# Antibody mutations against a FeoA-like domain

The target is a ferrous iron transporter FeoA-like domain-containing protein from Petrotoga, possibly just one domain of it.

Target sequence: MYLIELHNGDKAIVKRINGGTNLTRRLLQMGVIPGVEIKVIRNNKYGPMILEIFGNKVMIGRGMASAIEVG

Starting antibody Fv: VH: QVHLVQSGSELKKPGASVKVSCKASGYTFTDYPVKWVRQAPGQGLEWMGWILTDIGFKAYAQGFTGRFVFSLDTSVDTAFLEISSLKTEDTGIYYCATLLISDSSSSSGSPSYSEVWGRGTLVTVSS VL: QSVLTQPPSASGTPGQSVNISCSGSSSVNLSQGVYWYQQLPGTAPKLLIYRNDARPSGVPDRFSGSKSDTSASLAISGLRSEDEADYYCATLDKSLMAELFGGGTKLTVL

Here is the predicted structure of the unmutated complex.
């Protein structure tokens, strides 16, 4: 299952990042790390998503979000 | 069932090198990272770092950025820890561990989380 | 520096309850929750509690966890002699991309 499939208020744990080294490094720096819990604040099914990670709100584009596999 | 099988204990002299293996079975090795944890004799747990098993990205804790190298052989589902220029203070038990996360699309609505640990590899460094 | 502090020891008698505390220094971010590990003598650590109060499958409900803003507690009810072990708290730390362990608590069951 991928992060972009989740709805507002859903929580999930990061399983892995399906991307190249540069994309993976960027996501890790944003706190998207295997084992970390993410809460979806806003997903309108187009445009950027708003997430809560480590207690902070983070905006992420759908391209990057589509690479995040969650459980 | 999920297992991490670690290589056997090692007795080394200062200045030598050691390579500890951690062979995974019972799950898709490239789906989950491997973390490494050291425990010196009579001491607590010390996080050393982790490696992403799909792309080989490595993160080392401060203090482990020099002589400690994580590596993989994904053809045999194995992670490795290599320690070069061994010192007596490197003596300890070295654990590998991974996490298992279920698919959140299940009827529970919440992911399950578990960890699987190897039994540890004792490395003894003495002159 | 980021530190999780535990009492070095704790004790209790069979059948009673014990709490083991875990306190974060001011720089520690506990938003990912506190994890608890049991290490029986001569064995690898075992995860007892994740994200403050959740139990992995197979962990008995006499182990429970709680958290406030800067601290956490592991409660063990119905103490048994086999609970004699070292207990570690831990959390995930974004700045380290890492797991941060407490110093451990040796639990003696008298």
């Amino acid at each position: 299952m991928y992060l972009i499939e989740l709805h507002n208020g859903d929580k999930a744990i990061v399983k892995r990042i399906n991307g190249g080294t540069n994309l993976t490094r960027r996501l890790l720096q944003m706190g998207v790390i295997p084992g970390v819990e993410i809460k979806v604040i806003r997903n309108n099914k187009y445009g950027p998503m708003i997430l809560e990670i480590f207690g902070n709100k983070v905006m992420i584009g759908r391209g990057m979000a589509s690479a995040i596999e969650v459980g | 069932q999920v297992h991490l099988v670690q290589s056997g204990s090692e007795l080394k002299k200062p200045g030598a090198s050691v390579k500890v293996s951690c062979k995974a079975s019972g799950y898709t090795f490239t789906d989950y990272p491997v973390k490494w944890v050291r425990q010196a004799p009579g001491q607590g747990l010390e996080w050393m770092g982790w490696i992403l098993t799909d792309i080989g990205f490595k993160a080392y804790a401060q203090g482990f950025t020099g002589r400690f190298v994580f590596s993989l052989d994904t053809s045999v589902d194995t992670a490795f820890l290599e320690i070069s220029s061994l010192k007596t203070e490197d003596t300890g038990i070295y654990y590998c561990a991974t996490l298992l996360i279920s698919d959140s699309s299940s009827s529970s609505g919440s992911p399950s989380y578990s960890e699987v640990w190897g039994r540890g590899t004792l490395v003894t460094v003495s002159s | 520096q980021s530190v999780l502090t535990q009492p070095p020891s704790a004790s209790g008698t069979p059948g009673q309850s014990v709490n083991i505390s875990c306190s974060g220094s001011s720089s520690v971010n506990l938003s990912q929750g506190v994890y608890w590990y049991q290490q029986l003598p001569g064995t690898a650590p075992k995860l007892l509690i994740y994200r403050n109060d959740a139990r992995p499958s197979g962990v008995p409900d006499r182990f429970s966890g709680s958290k406030s803003d800067t601290s956490a507690s592991l409660a063990i009810s119905g103490l048994r002699s086999e609970d004699e072990a070292d207990y570690y708290c831990a959390t995930l730390d974004k700045s380290l991309m890492a797991e941060l362990f407490g110093g451990g608590t040796k639990l003696t069951v008298l």

The site spans strand residues I13, K15, R16 and G35 to E37, a helix carrying T24 and L28, and loop residues P34 and F54. Numbering is sequential along each chain. Antibody residues are labelled heavy-chain or light-chain; the others belong to the target.

All structures and binding changes here come from a computational model, not from observation. Each variant is compared with the parent, the best design so far.

## Light-chain K94D

Light-chain K94, in CDR-L3, rests against G31 and F54. What happens when aspartate replaces it?

Prediction: Computed binding goes down sharply, and the variant has no reliable pose. Lysine's long hydrocarbon stem probably supplies packing that a short, charged aspartate cannot.

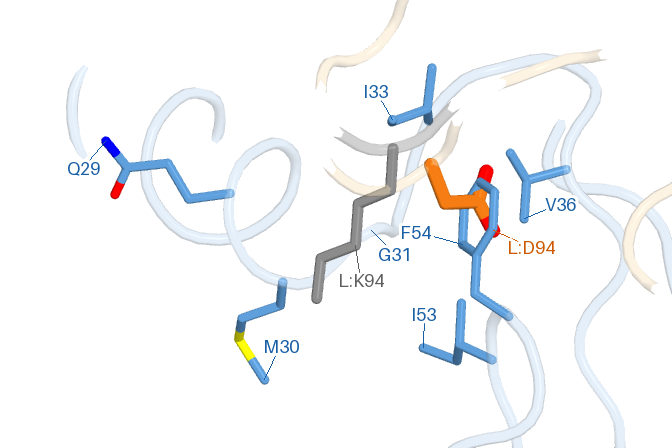
Light-chain K94D overlaid on the parent's pose near G31 and F54, with the old side chain gray, the new one orange and target residues blue. Here and below, any dashes link polar atoms that lie close in one sampled model; the text counts only contacts that most of the models share.

## Light-chain Q32K

Light-chain Q32, in CDR-L1, contacts V36, E37 and F54 and hydrogen-bonds to E37's backbone. How does lysine fare beside this acidic residue?

Prediction: Computed binding goes far down, with the pose left uncertain. An opposite charge apparently cannot replace the amide's fit to the backbone.

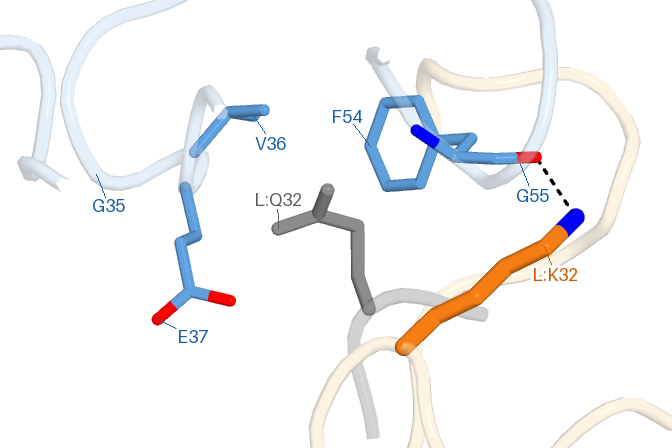
Light-chain Q32K with V36, E37 and F54.

## Heavy-chain Y32E

Heavy-chain Y32, in CDR-H1, only grazes K15. What does glutamate do here?

Prediction: Computed binding goes down steeply, and no dependable pose emerges. So light a contact hardly explains the loss; tyrosine may support the antibody's own loops.

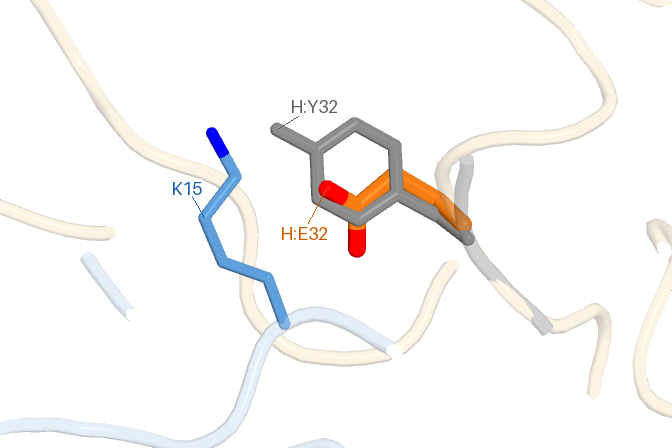
Heavy-chain Y32E overlaid on the parent's pose beside K15.

## Heavy-chain S104D

Heavy-chain S104, in CDR-H3, makes no lasting target contact. Does adding a negative charge matter?

Prediction: Computed binding goes down, and the pose is doubtful. The contacts offer no explanation.

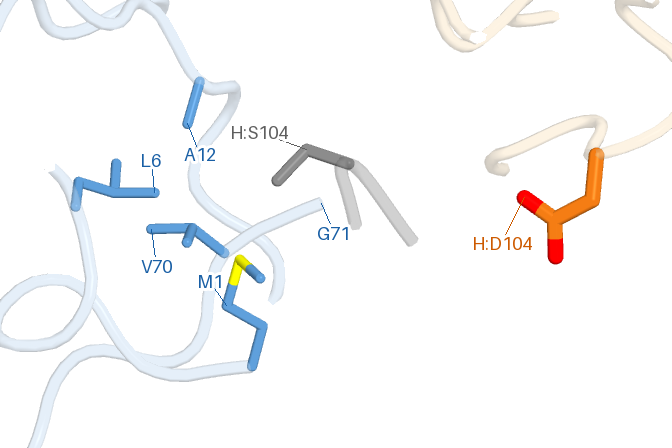
Heavy-chain S104D overlaid on the parent's pose near A12, V70 and G71.

## Light-chain R51G

Light-chain R51, in CDR-L2, lies against I13 and E37, forming a salt bridge with the latter. What follows from removing its side chain?

Prediction: Computed binding goes down heavily, without a trustworthy pose. Losing both the charge pair and the packing is the likely cause.

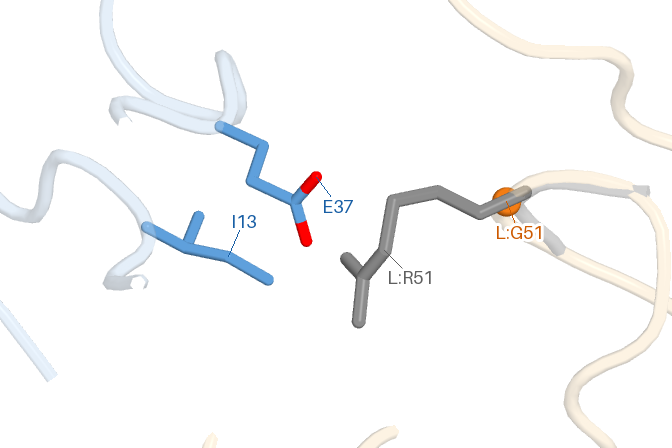
Light-chain R51G overlaid on the parent's pose beside I13 and E37.

## Heavy-chain S102P

Heavy-chain S102, in CDR-H3, has no consistent contact with the target. How does a rigid proline affect binding?

Prediction: Computed binding goes down, and the model cannot place the antibody reliably. Contacts do not account for this, though proline may restrict the loop awkwardly.

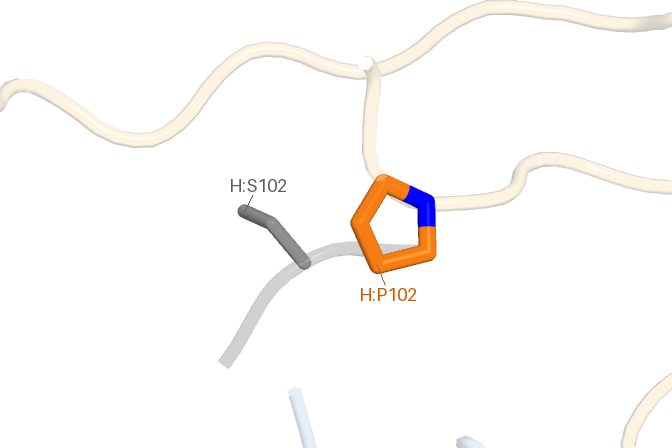
Heavy-chain S102P, with no target residue close enough to draw.

## Heavy-chain Y32W

The parent's heavy-chain Y32 brushes K15. What about a larger aromatic residue?

Prediction: Again computed binding goes far down, with an unsettled pose. Since glutamate also fares poorly, tyrosine's particular size and shape may matter, although its target contact does not show why.

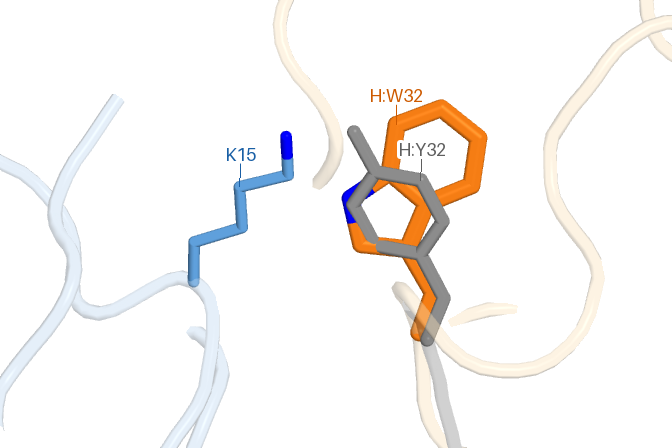
Heavy-chain Y32W beside K15.

## Light-chain Q32F

Light-chain Q32 combines its hydrogen bond to E37's backbone with packing against V36, E37 and F54. How does phenylalanine compare?

Prediction: Computed binding goes down by a wide margin, and the pose is unreliable. Like lysine, phenylalanine lacks the amide that seems to suit this exposed backbone.

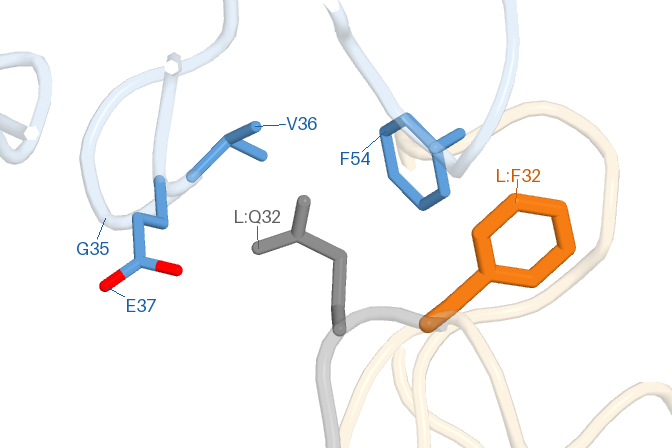
Light-chain Q32F overlaid on the parent's pose near V36, E37 and F54.

## Heavy-chain L99E

Heavy-chain L99, in CDR-H3, lightly touches P34 and G35. What is the effect of glutamate?

Prediction: Computed binding goes down sharply, leaving no convincing pose. Proline and glycine offer no compensating charge, so burying an acid here is probably costly.

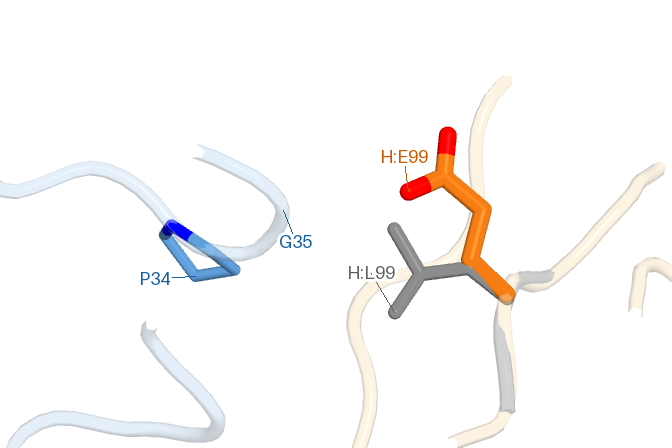
Heavy-chain L99E overlaid on the parent's pose beside P34 and G35.

## Light-chain R51N

Light-chain R51 packs against I13 and pairs with E37. How does a shorter, neutral polar residue do?

Prediction: With asparagine, computed binding goes far down and the pose is uncertain. Together with the glycine variant, this suggests a need for arginine's reach, its charge, or both.

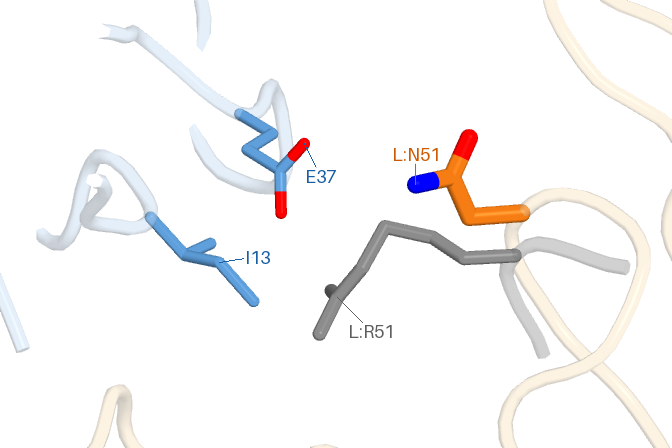
Light-chain R51N overlaid on the parent's pose beside I13 and E37.

## Heavy-chain L52E

Heavy-chain L52, in CDR-H2, skims T24, L28 and P34. What happens with an acid in its place?

Prediction: Computed binding goes down steeply, with no secure pose. These largely nonpolar neighbours probably make a poor home for a charge.

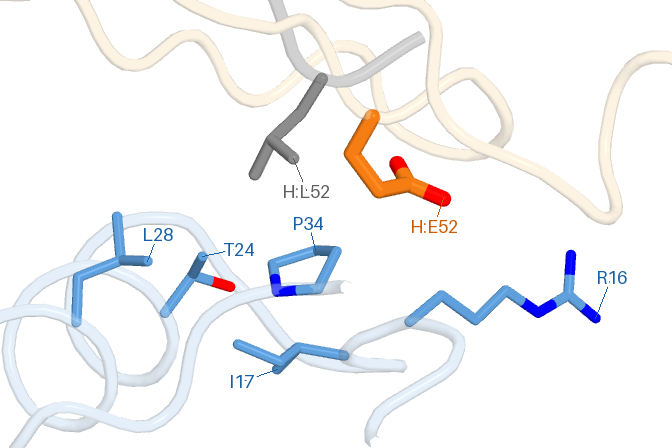
Heavy-chain L52E near R16, T24, L28 and P34.

## Heavy-chain L99F

Heavy-chain L99 makes only marginal contact with P34 and G35. What does an aromatic ring change?

Prediction: Computed binding goes up, and this variant becomes the parent. Heavy-chain F99 packs against both residues, plausibly because a broad, uncharged ring fills space that leucine leaves open. Heavy-chain D31 and Y32 also settle against K15, with the aspartate forming a salt bridge.

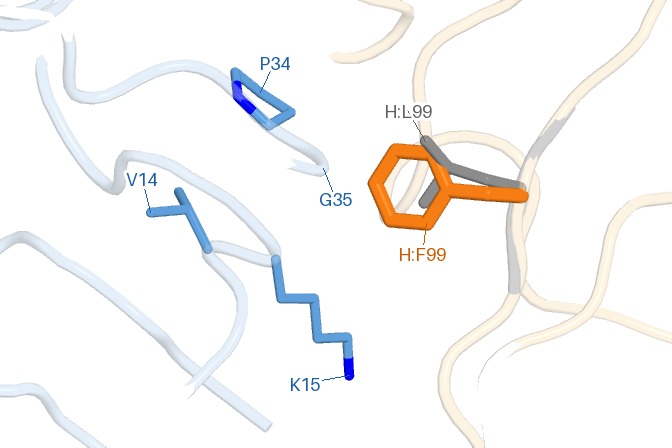
Heavy-chain L99F with K15, P34 and G35.

## Light-chain A98G

Light-chain A98, in CDR-L3, has no persistent target contact. What comes of deleting its methyl group?

Prediction: Computed binding goes up, so the mutation joins heavy-chain L99F in the parent. The glycine only brushes I33, but light-chain K94 gains packing on M30, and light-chain M97 on Q29. Heavy-chain D31 loses its packing and salt bridge with K15, and heavy-chain I55 its packing on T24. Glycine may let CDR-L3 settle closer to the helix.

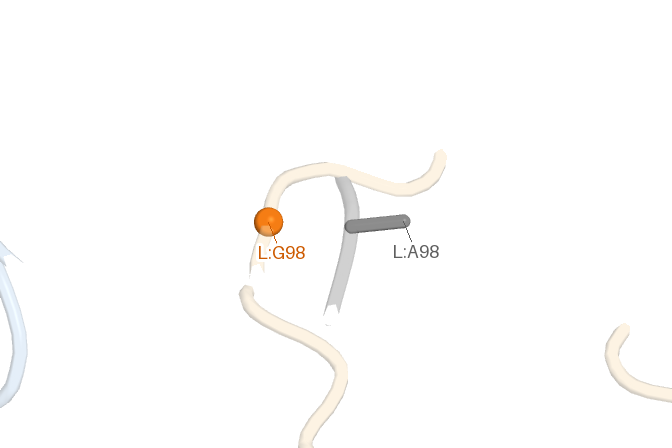
Light-chain A98G, with no target residue near enough to show.

## Light-chain N52S

Light-chain N52, in CDR-L2, makes no steady contact with the target. Does serine make a difference?

Prediction: Computed binding stays about level, and the parent is kept. Serine makes no lasting contact either, consistent with a position outside the interface.

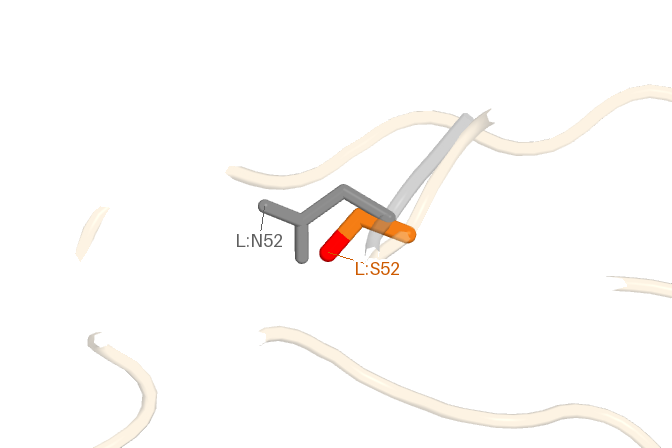
Light-chain N52S, with no target residue within drawing range.

## Heavy-chain W50Y

Heavy-chain W50, in CDR-H2, sits against L28 and P34. How does the smaller tyrosine perform?

Prediction: Computed binding goes down greatly. Tyrosine packs on I33 and P34 but no longer on L28. Light-chain S31 also loses a hydrogen bond to G55's backbone, and light-chain K94 its packing on M30. Tryptophan's wider ring system is probably needed to span helix and loop.

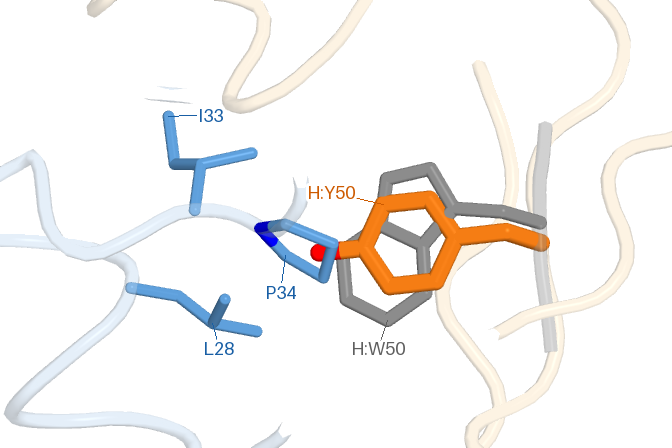
Heavy-chain W50Y with L28, I33 and P34.

## Heavy-chain I55T

In the parent, heavy-chain I55 of CDR-H2 just grazes I17, G19 and T24. What does a smaller, more polar side chain do?

Prediction: Computed binding goes up, and the mutation is kept. Threonine still brushes I17 and G19 but leaves T24, while heavy-chain P111 gains packing on A12. The local contacts do not explain the gain; threonine may simply suit a loosely packed edge.

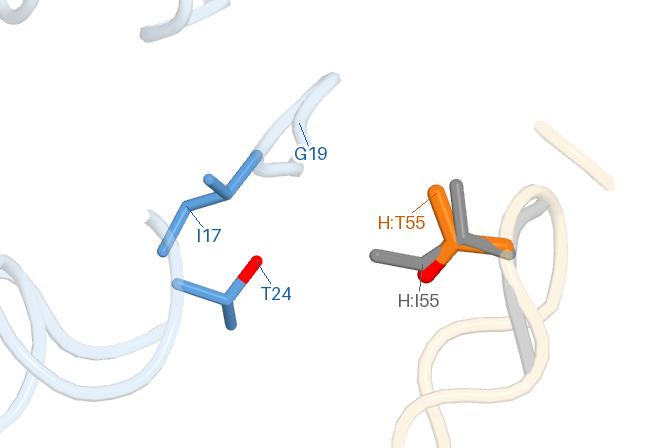
Heavy-chain I55T with I17, G19 and T24.

## The resulting design

The best design carries heavy-chain L99F + I55T and light-chain A98G. Its computed binding is far above the starting design's, and its interface is modelled with confidence.

Final sequence: VH: QVHLVQSGSELKKPGASVKVSCKASGYTFTDYPVKWVRQAPGQGLEWMGWILTDTGFKAYAQGFTGRFVFSLDTSVDTAFLEISSLKTEDTGIYYCATFLISDSSSSSGSPSYSEVWGRGTLVTVSS VL: QSVLTQPPSASGTPGQSVNISCSGSSSVNLSQGVYWYQQLPGTAPKLLIYRNDARPSGVPDRFSGSKSDTSASLAISGLRSEDEADYYCATLDKSLMGELFGGGTKLTVL

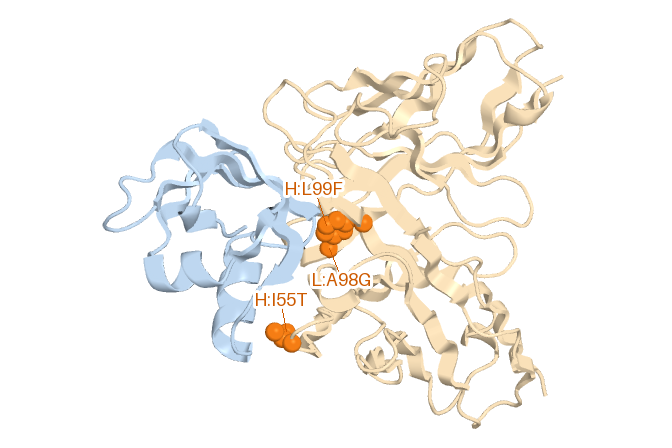
The final complex, target pale blue and antibody pale orange, with side chains changed from the start as orange spheres.

## What this target wants from a binder

The predictions favor broad aromatic cover over L28, P34 and G35, with tryptophan at heavy-chain 50 and phenylalanine at heavy-chain 99. Around E37 and F54 they favor glutamine at light-chain 32 for a backbone hydrogen bond, arginine at light-chain 51 for a salt bridge, and lysine at light-chain 94 for packing.

In the final model, heavy-chain D31 pairs with K15 and R16, and heavy-chain D54 with R16. Heavy-chain F57 covers the helix, and heavy-chain I101 and P111 cover I13. No variant tests these positions.

Smaller residues are favored at two lightly touching positions: glycine at light-chain 98 and threonine at heavy-chain 55. The predictions argue against acids facing the nonpolar patch from heavy-chain 52 or 99. They also favor keeping heavy-chain Y32, S102 and S104, which shows that little target contact does not make a residue free to change.